# Reading an antibody interface with NifZ

The starting design is an antibody Fv that sits across neighbouring loops and strands of the nitrogen fixation protein NifZ from Alteromonas. Every structure and every effect on binding described here is computed, not measured.

Target sequence: MSKQGRMMKYMGLPSSRKKVFKVGDAVRPIPGARTLTEPTILDGKSYGKVAIVFERIIHVDDDLNGRIHLAPEDLILITAAEDQ

Starting design: VH: EVQLLESGGGLVQPGGSLRLSCAASGFTYISYRQSWVRQAPGKGLEWVSSIRTIIDQTYYADSVKGRFTISRDNSKNTLYLQMNSLRAEDTAVYYCARFVYNPDKPNNFQAVWGQGTTVTVSS VL: QAVLTQPASLSASPGASASLTCTLRSGISVGDNKIYWYQQKPGSPPQYLLRYYSDSYKQQGSGVPSRFSGSKDASANAGILLISGLQSEDEADYYCMILDDDDEVFGGGTKLTVL

The predicted pose of the binder on its target:
């Protein structure tokens, strides 16, 4: 792993910005995530499915919060849709 | 609107078995948490079991673990509770309940309950 | 010790306010939990009223009048259901609930009498 890659991994820097989500992915919002349309600070205890993917906004159908809009960096992939 | 209808209750002897069903009807609502909650005569609400469908996980109250099994059939939009080794203290009205969202109204959460089905466990 | 404690009964006059408490046991912080509230009238299933986590994270049930509201009292480690402008139809049993690691945990319920 390059020095640059090791530093990015260690510091948690932008290589994670290439998270690719697709419709049907099971995801979890991070604690402290702020929704983009009716601002709510989430507690990190929900799971959701990706409903719509835009470049900087993911629409998620969340099991505790309903349809919410989040930045890709505020989501953790739990299970990819169509894992084949 | 989502509507829930329980069935399968009845009179059974201790040690017996029953299978409860909860048929859901309604268009456009999304439901990710589906639960059984019971209420003994003159008593409060007691959670029994839930499914969290996003992660395919089931949860049980300690009082029913190993005796009851929650399941669902997505093609029939129906939730089940298989109850084995029934005891007198399982006597209750059994409700199904769901957390639901109307996708046409963002941030629109609702918890919907059925009418209940009565289980009586008596010698 | 019960996880959620509610007073067994409460009485209030028509037009007044009722403040129903739901106290979490030591070791479980009200600040970390969404408090769900349900109403149940005799012979009927429970009905969802509202849930409250914070002023920026709360939700009123469909068709539930705005005179029902949720809050928290951090010093008492309690969720609060406030019913203002009490009407005779508000006479019911009221349950609070939290999701404790996906277990649904109900309080014992409060019977509200409107005299």
């Amino acid at each position: 792993m390059s020095k640059q890659g090791r530093m990015m991994k260690y510091m948690g820097l932008p290589s994670s910005r290439k998270k690719v989500f697709k419709v049907g992915d099971a995801v979890r919002p991070i604690p402290g995530a702020r929704t983009l349309t009716e601002p709510t600070i989430l507690d990190g205890k929900s799971y959701g499915k990706v409903a719509i993917v835009f470049e900087r906004i993911i629409h998620v159908d969340d099991d505790l919060n309903g349809r919410i809009h989040l930045a890709p960096e505020d989501l953790i992939l739990i299970t990819a849709a169509e894992d084949q | 609107e989502v509507q829930l209808l329980e069935s399968g209750g009845g009179l059974v002897q201790p040690g017996g078995s029953l299978r409860l069903s909860c048929a859901a009807s309604g268009f456009t609502y999304i439901s990710y948490r589906q639960s059984w909650v019971r209420q003994a005569p003159g008593k409060g609400l007691e959670w029994v079991s839930s499914i969290r469908t996003i992660i395919d996980q089931t949860y049980y109250a300690d009082s029913v673990k190993g005796r009851f099994t929650i399941s669902r059939d997505n093609s029939k939009n129906t939730l089940y509770l298989q109850m084995n080794s029934l005891r007198a203290e399982d006597t209750a009205v059994y409700y199904c309940a769901r957390f639901v969202y109307n996708p046409d109204k963002p941030n629109n959460f609702q918890a919907v309950w059925g009418q209940g089905t009565t289980v009586t466990v008596s010698s | 010790q019960a996880v959620l404690t509610q007073p067994a009964s409460l009485s209030a006059s028509p037009g007044a306010s009722a403040s129903l408490t739901c106290t979490l046991r030591s070791g479980i912080s009200v600040g970390d939990n969404k408090i769900y509230w349900y109403q149940q009238k005799p012979g009927s299933p429970p009905q969802y009223l509202l849930r409250y986590y914070s002023d920026s994270y709360k939700q009123q049930g469909s068709g539930v009048p705005s005179r029902f509201s949720g809050s928290k009292d951090a010093s008492a480690n309690a969720g609060i259901l406030l019913i203002s402008g009490l009407q005779s139809e508000d006479e019911a049993d009221y349950y609070c609930m939290i999701l404790d690691d996906d277990d649904e945990v109900f309080g014992g319920g409060t019977k509200l009498t409107v005299l």

Binder residues carry HC or LC for the heavy or light chain, and residues without either belong to the target. Numbering is sequential along each chain.

In CDR-H2, HC R52 forms a salt bridge with target D63, while HC I54 and HC I55 rest against Y47. CDR-H3 covers the stretch from D63 to G66. On the light chain, LC K34 pairs with D43, and LC Y57 lies against T40, L42 and N65. Each trial makes swaps in the parent, the best design so far.

## CDR-H2 and the surrounding contacts

Problem: How do HC I55Q and LC R51Q affect recognition of the target?

Solution: Predicted recognition suffers, and the parent stays. HC I55 lies against Y47, and the framework residue LC R51 hydrogen-bonds to the L64 backbone. The variant cannot be placed reliably, so it is unclear which glutamine is responsible.

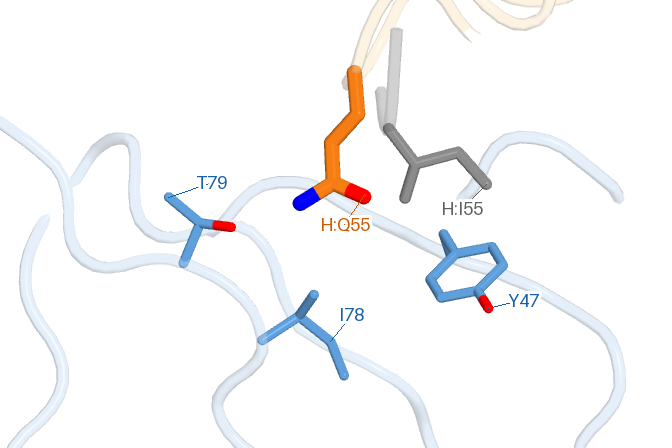
HC I55Q overlaid on the parent's pose near Y47, I78 and T79, with the old side chain gray, the new one orange and target residues blue. Only one of the repeated predictions is pictured each time, with dashes for its possible hydrogen bonds; a bond that most other predictions lack is treated as absent in the text.

Problem: Where does HC I54K with HC Y101S stand relative to the parent?

Solution: Far behind in predicted binding, with no dependable pose. Lysine brings positive charge to a position beside K49, while serine removes the ring covering D63 through G66. Either could explain the drop, and neither is kept.

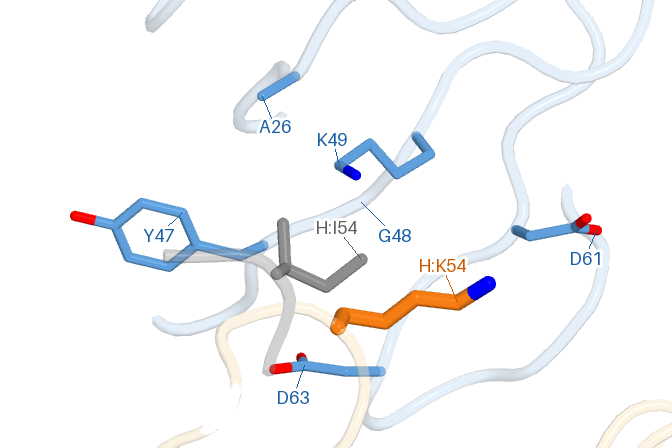
HC I54K with target Y47, G48, K49 and D63.

Problem: Does binding go down with HC R52Y and HC N107T?

Solution: Yes, predicted binding falls steeply, and the pose is uncertain. Tyrosine cannot reproduce the arginine's salt bridge to D63, and threonine may miss the hydrogen bond from HC N107 to E38. The parent stays.

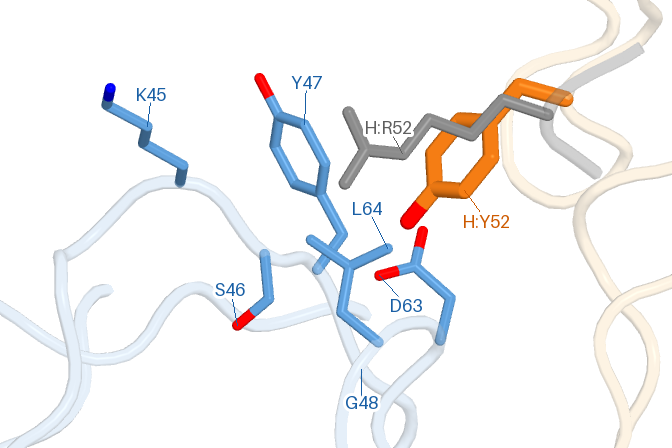
HC R52Y overlaid on the parent's pose beside K45, Y47 and D63.

## Around target D63 and L64

Problem: What happens when the binder carries HC Y101F and HC D104N?

Solution: Binding is predicted to improve, making this the new parent. Phenylalanine still covers D63 through G66 but gives up tyrosine's hydrogen bonds to the target backbone, suggesting that the ring matters more than the hydroxyl. HC 104 has no lasting target contact before or after, though removing an acid might help near an acidic patch. The credit cannot be divided.

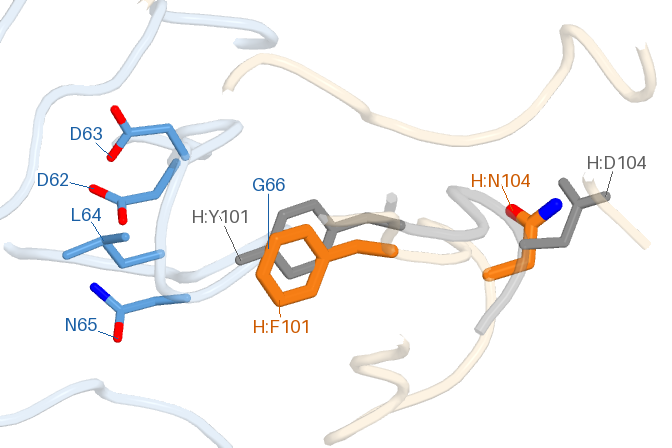
HC Y101F and HC D104N with target D62 through G66.

Problem: Up, down or flat: how does HC R52E affect binding?

Solution: Far down in the prediction, with no reliable pose, so it is dropped. The arginine pairs with D63, hydrogen-bonds to the K45 backbone and leans on Y47. Glutamate probably turns attraction to D63 into repulsion, outweighing any benefit of removing a positive charge near R28.

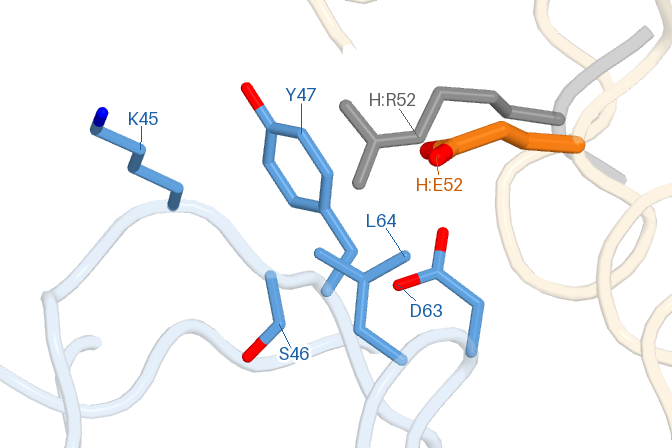
HC R52E overlaid on the parent's pose near K45, Y47 and D63.

Problem: What does HC F99Y do to recognition?

Solution: Predicted recognition improves, and the swap is kept. The ring trades its packing against L64 for a glancing contact with D63. Elsewhere, HC F109 settles against L64, LC R51 hydrogen-bonds to N65 and LC Y57 reaches I41, while HC I30 leaves D61. The benefit may therefore come through neighbouring residues.

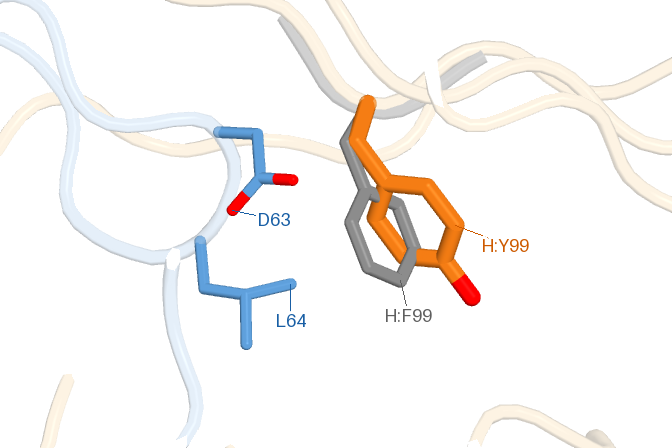
HC F99Y beside target D63 and L64.

Problem: Where do HC R33Y, HC Y99L and HC Q110E leave the design?

Solution: Ahead in predicted binding, so all three enter the parent. HC Y33 packs against L64, which the arginine only grazes, and an aromatic ring plausibly suits that hydrophobic side chain better. HC L99 just brushes D63 and L64, HC 110 still has no steady contact, and HC F109 adds N65. No swap is tested alone.

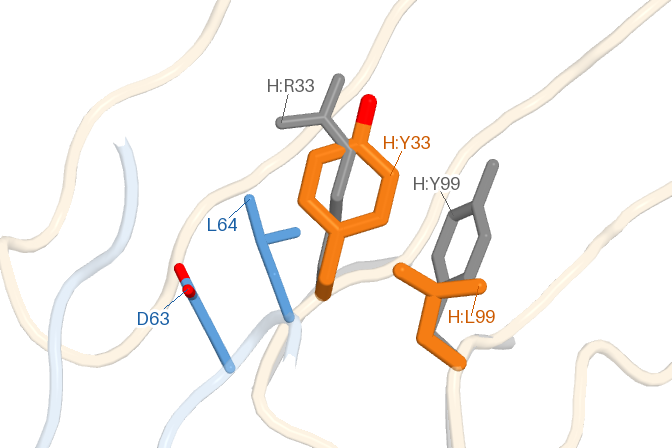
HC Y99L and HC R33Y with target D63 and L64.

Problem: Does binding fall with HC R52W, HC L99F and HC F101P?

Solution: Yes, modelled binding falls sharply, and the parent stays. Tryptophan touches Y47, D63 and L64 but loses the salt bridge and the K45 hydrogen bond. Proline gives up D61, G66 and R67, where HC F101 sits in the current parent. Packing between HC F99 and L64 evidently does not compensate.

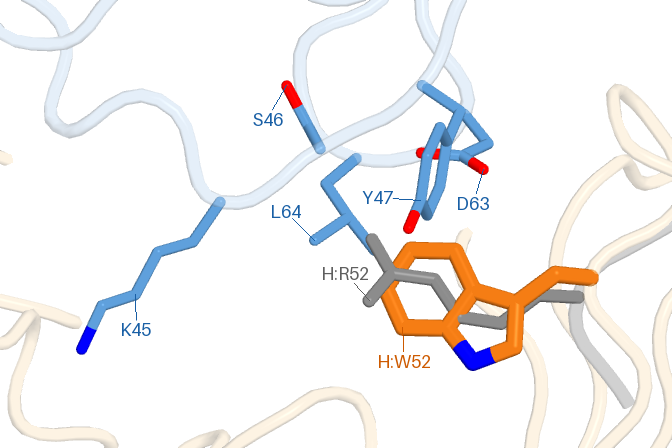
HC R52W among target K45, Y47, D63 and L64.

Problem: What happens with HC Y32H and HC R52Y?

Solution: Binding is expected to deteriorate greatly, so both are dropped. The smaller histidine keeps D63 but loses D61. Tyrosine at HC 52 behaves like tryptophan, packing without the arginine's polar bonds, which suggests that bulk is a poor substitute for them.

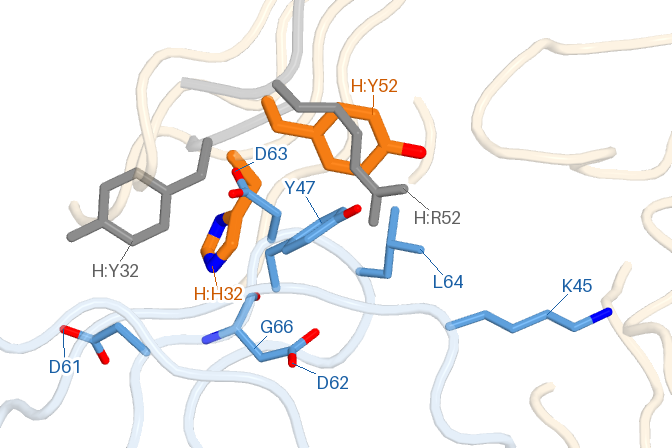
HC R52Y and HC Y32H with target Y47, D61, D63 and L64.

## The D61 and R67 patch and its neighbours

Problem: Up, down or flat with HC F101K and LC D32Y?

Solution: Far down, as computed, and neither is kept. Lysine finds no stable hold where phenylalanine covers D61, G66 and R67, perhaps because R67 repels it. LC Y32 only skims D43 and K45, losing that position's backbone hydrogen bond. LC R51 also releases L64 and N65.

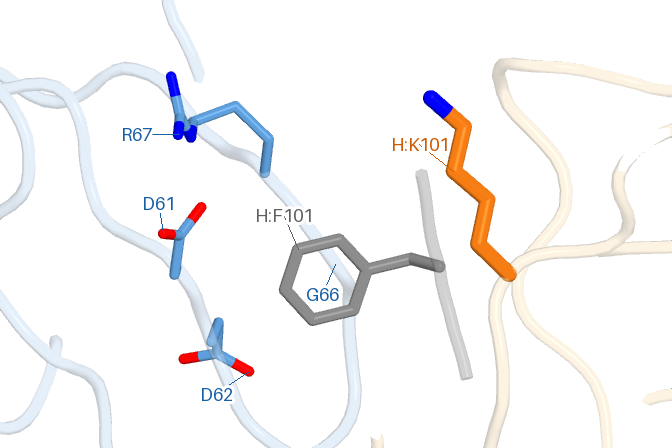
HC F101K near target D61, G66 and R67.

Problem: How do HC Y32A, HC F101Y and LC K34D affect recognition?

Solution: Predicted recognition suffers badly, and the parent stays. LC K34D replaces a salt bridge to D43 with two acids close together, a likely penalty. However, alanine also loses D61 and the restored HC Y101 misses R67, so the cost may be shared.

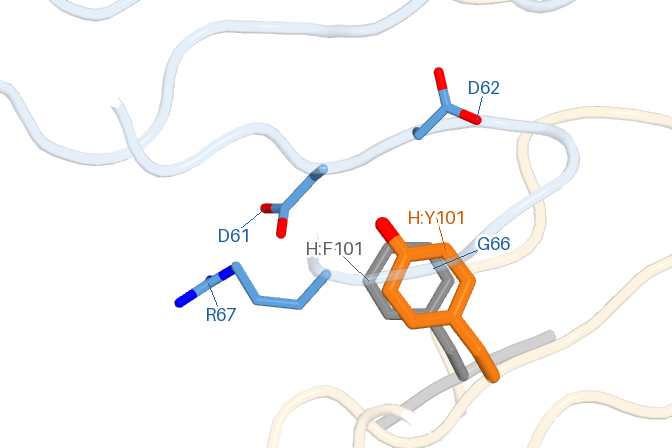
HC F101Y near target D61, G66 and R67.

Problem: Where does the variant with HC I54E, HC F101S and HC F109L stand?

Solution: Far behind in predicted binding, so it is set aside. Glutamate keeps Y47, G48 and K49 but loses A26, and serine, much smaller than the ring it replaces, makes no steady contact. HC L109 retains L64 and N65 and adds G66, which points suspicion toward the other two swaps.

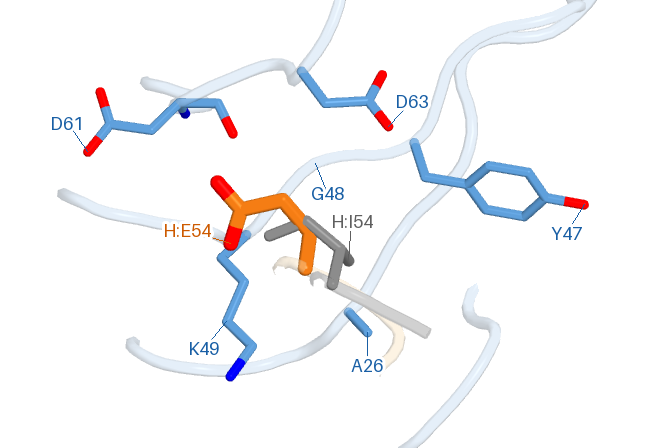
HC I54E with target A26, Y47, G48 and K49.

## Around Y47 and the T40 loop

Problem: Does binding drop with HC R52I, HC I55R and HC L99I?

Solution: Yes, the predicted drop is large, no trustworthy pose emerges, and the parent stays. Isoleucine at HC 52 cannot pair with D63, and an arginine at HC 55, beside Y47 in the parent, brings no rescue. HC L99 has only light contacts to lose.

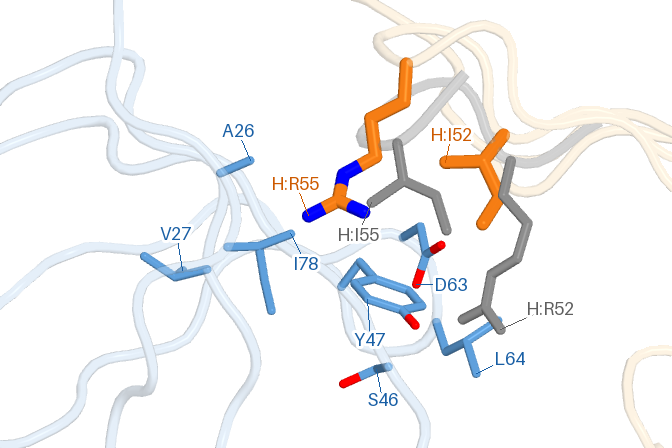
HC R52I and HC I55R overlaid on the parent's pose near Y47, D63 and I78.

Problem: What happens when the binder carries HC I54L and LC Y57R?

Solution: Modelled binding deteriorates severely, and both are dropped. LC Y57 spreads across T40 through D43 and hydrogen-bonds to N65, whereas arginine retains only T40. Leucine at HC 54 loses A26 and Y47, suggesting that branching matters as well as hydrophobicity. New light-chain hydrogen bonds appear, but HC F109 leaves L64 and N65.

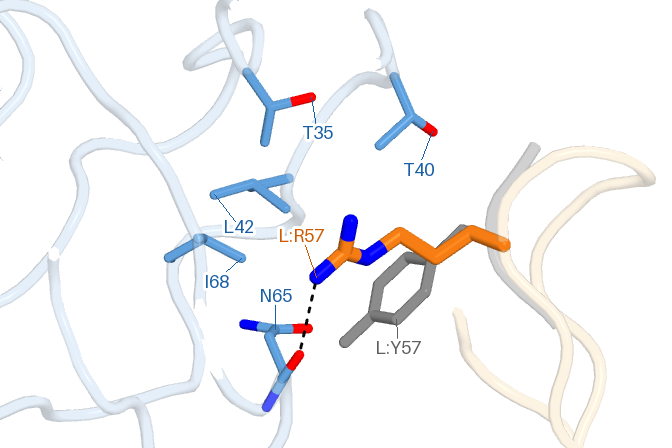
LC Y57R near target T40, L42 and N65, with the parent overlaid on the variant's pose.

Problem: How does recognition respond to HC R52K and HC P103D?

Solution: It suffers heavily in the prediction, the pose is unresolved, and the parent stays. Lysine keeps the charge but lacks arginine's flat, branched tip, which may be needed to engage D63 and K45 together. Replacing HC P103, which rests on R67, could also loosen CDR-H3, so lysine cannot take sole blame.

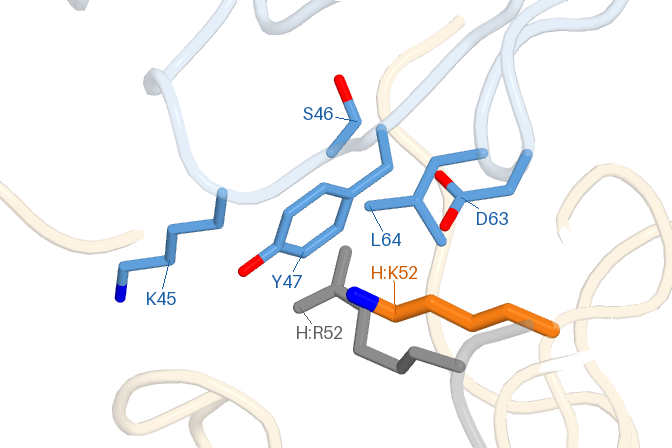
HC R52K beside target K45, Y47 and D63.

Problem: Up, down or flat with HC Y32P, HC I54L and HC F109Y?

Solution: Predicted binding is far down, and none is kept. Proline loses D61 and may distort CDR-H1. Leucine again loses A26 and Y47, this time touching D63. HC Y109 holds L64 and N65 and adds G66, but HC F101 also slips off D61.

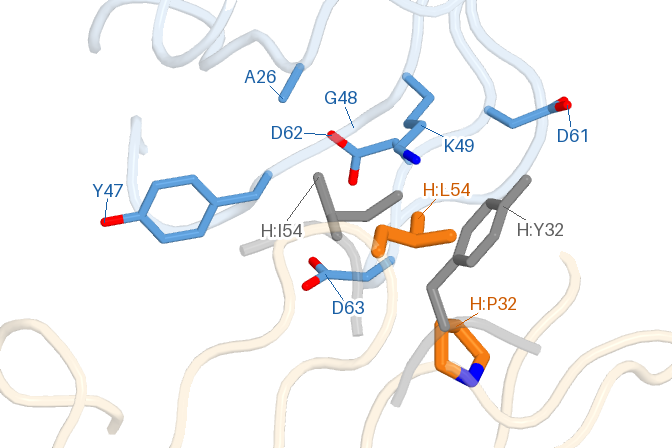
HC I54L and HC Y32P with target A26, Y47, D61 and D63.

## The whole interface

The best design carries HC R33Y, HC F99L, HC Y101F, HC D104N and HC Q110E, with the light chain unchanged. It is predicted to bind far better than the start, through a confidently modelled interface.

Final design: VH: EVQLLESGGGLVQPGGSLRLSCAASGFTYISYYQSWVRQAPGKGLEWVSSIRTIIDQTYYADSVKGRFTISRDNSKNTLYLQMNSLRAEDTAVYYCARLVFNPNKPNNFEAVWGQGTTVTVSS VL: QAVLTQPASLSASPGASASLTCTLRSGISVGDNKIYWYQQKPGSPPQYLLRYYSDSYKQQGSGVPSRFSGSKDASANAGILLISGLQSEDEADYYCMILDDDDEVFGGGTKLTVL

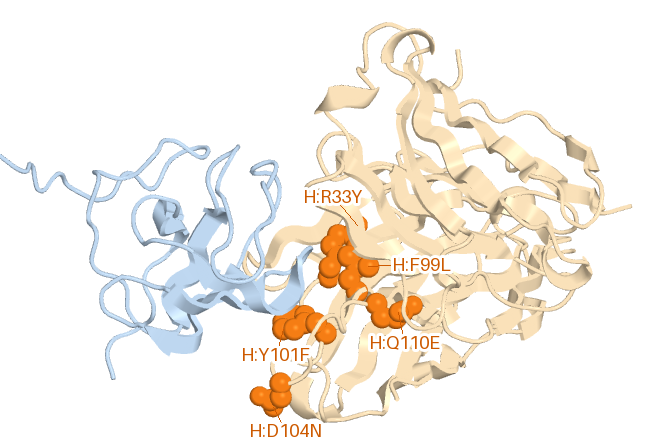
The final complex, with the target pale blue, the binder pale orange and side chains that differ from the start as orange spheres.

The predictions favor positive partners for the target's loop acids: HC R52 for D63 and LC K34 for D43. The arginine has the strongest support, since every variant replacing it fares far worse, although only glutamate is tested alone.

Around these salt bridges, they favor aromatic and hydrophobic packing: HC Y32 on D61 and D63, HC Y33 and HC F109 on L64, HC F101 across D61, G66 and R67, and LC Y57 along the T40 loop. Isoleucine suits HC 54 beside A26 and Y47, and LC R51 supplies hydrogen bonds to L64 and N65. HC 99 appears more tolerant, with tyrosine and leucine each featuring in an improved design.

Most of this evidence comes from combined swaps, but it argues against acids facing D63 or D43, charged residues at HC 54, and giving up the aromatic rings at HC 32, HC 101 or LC 57.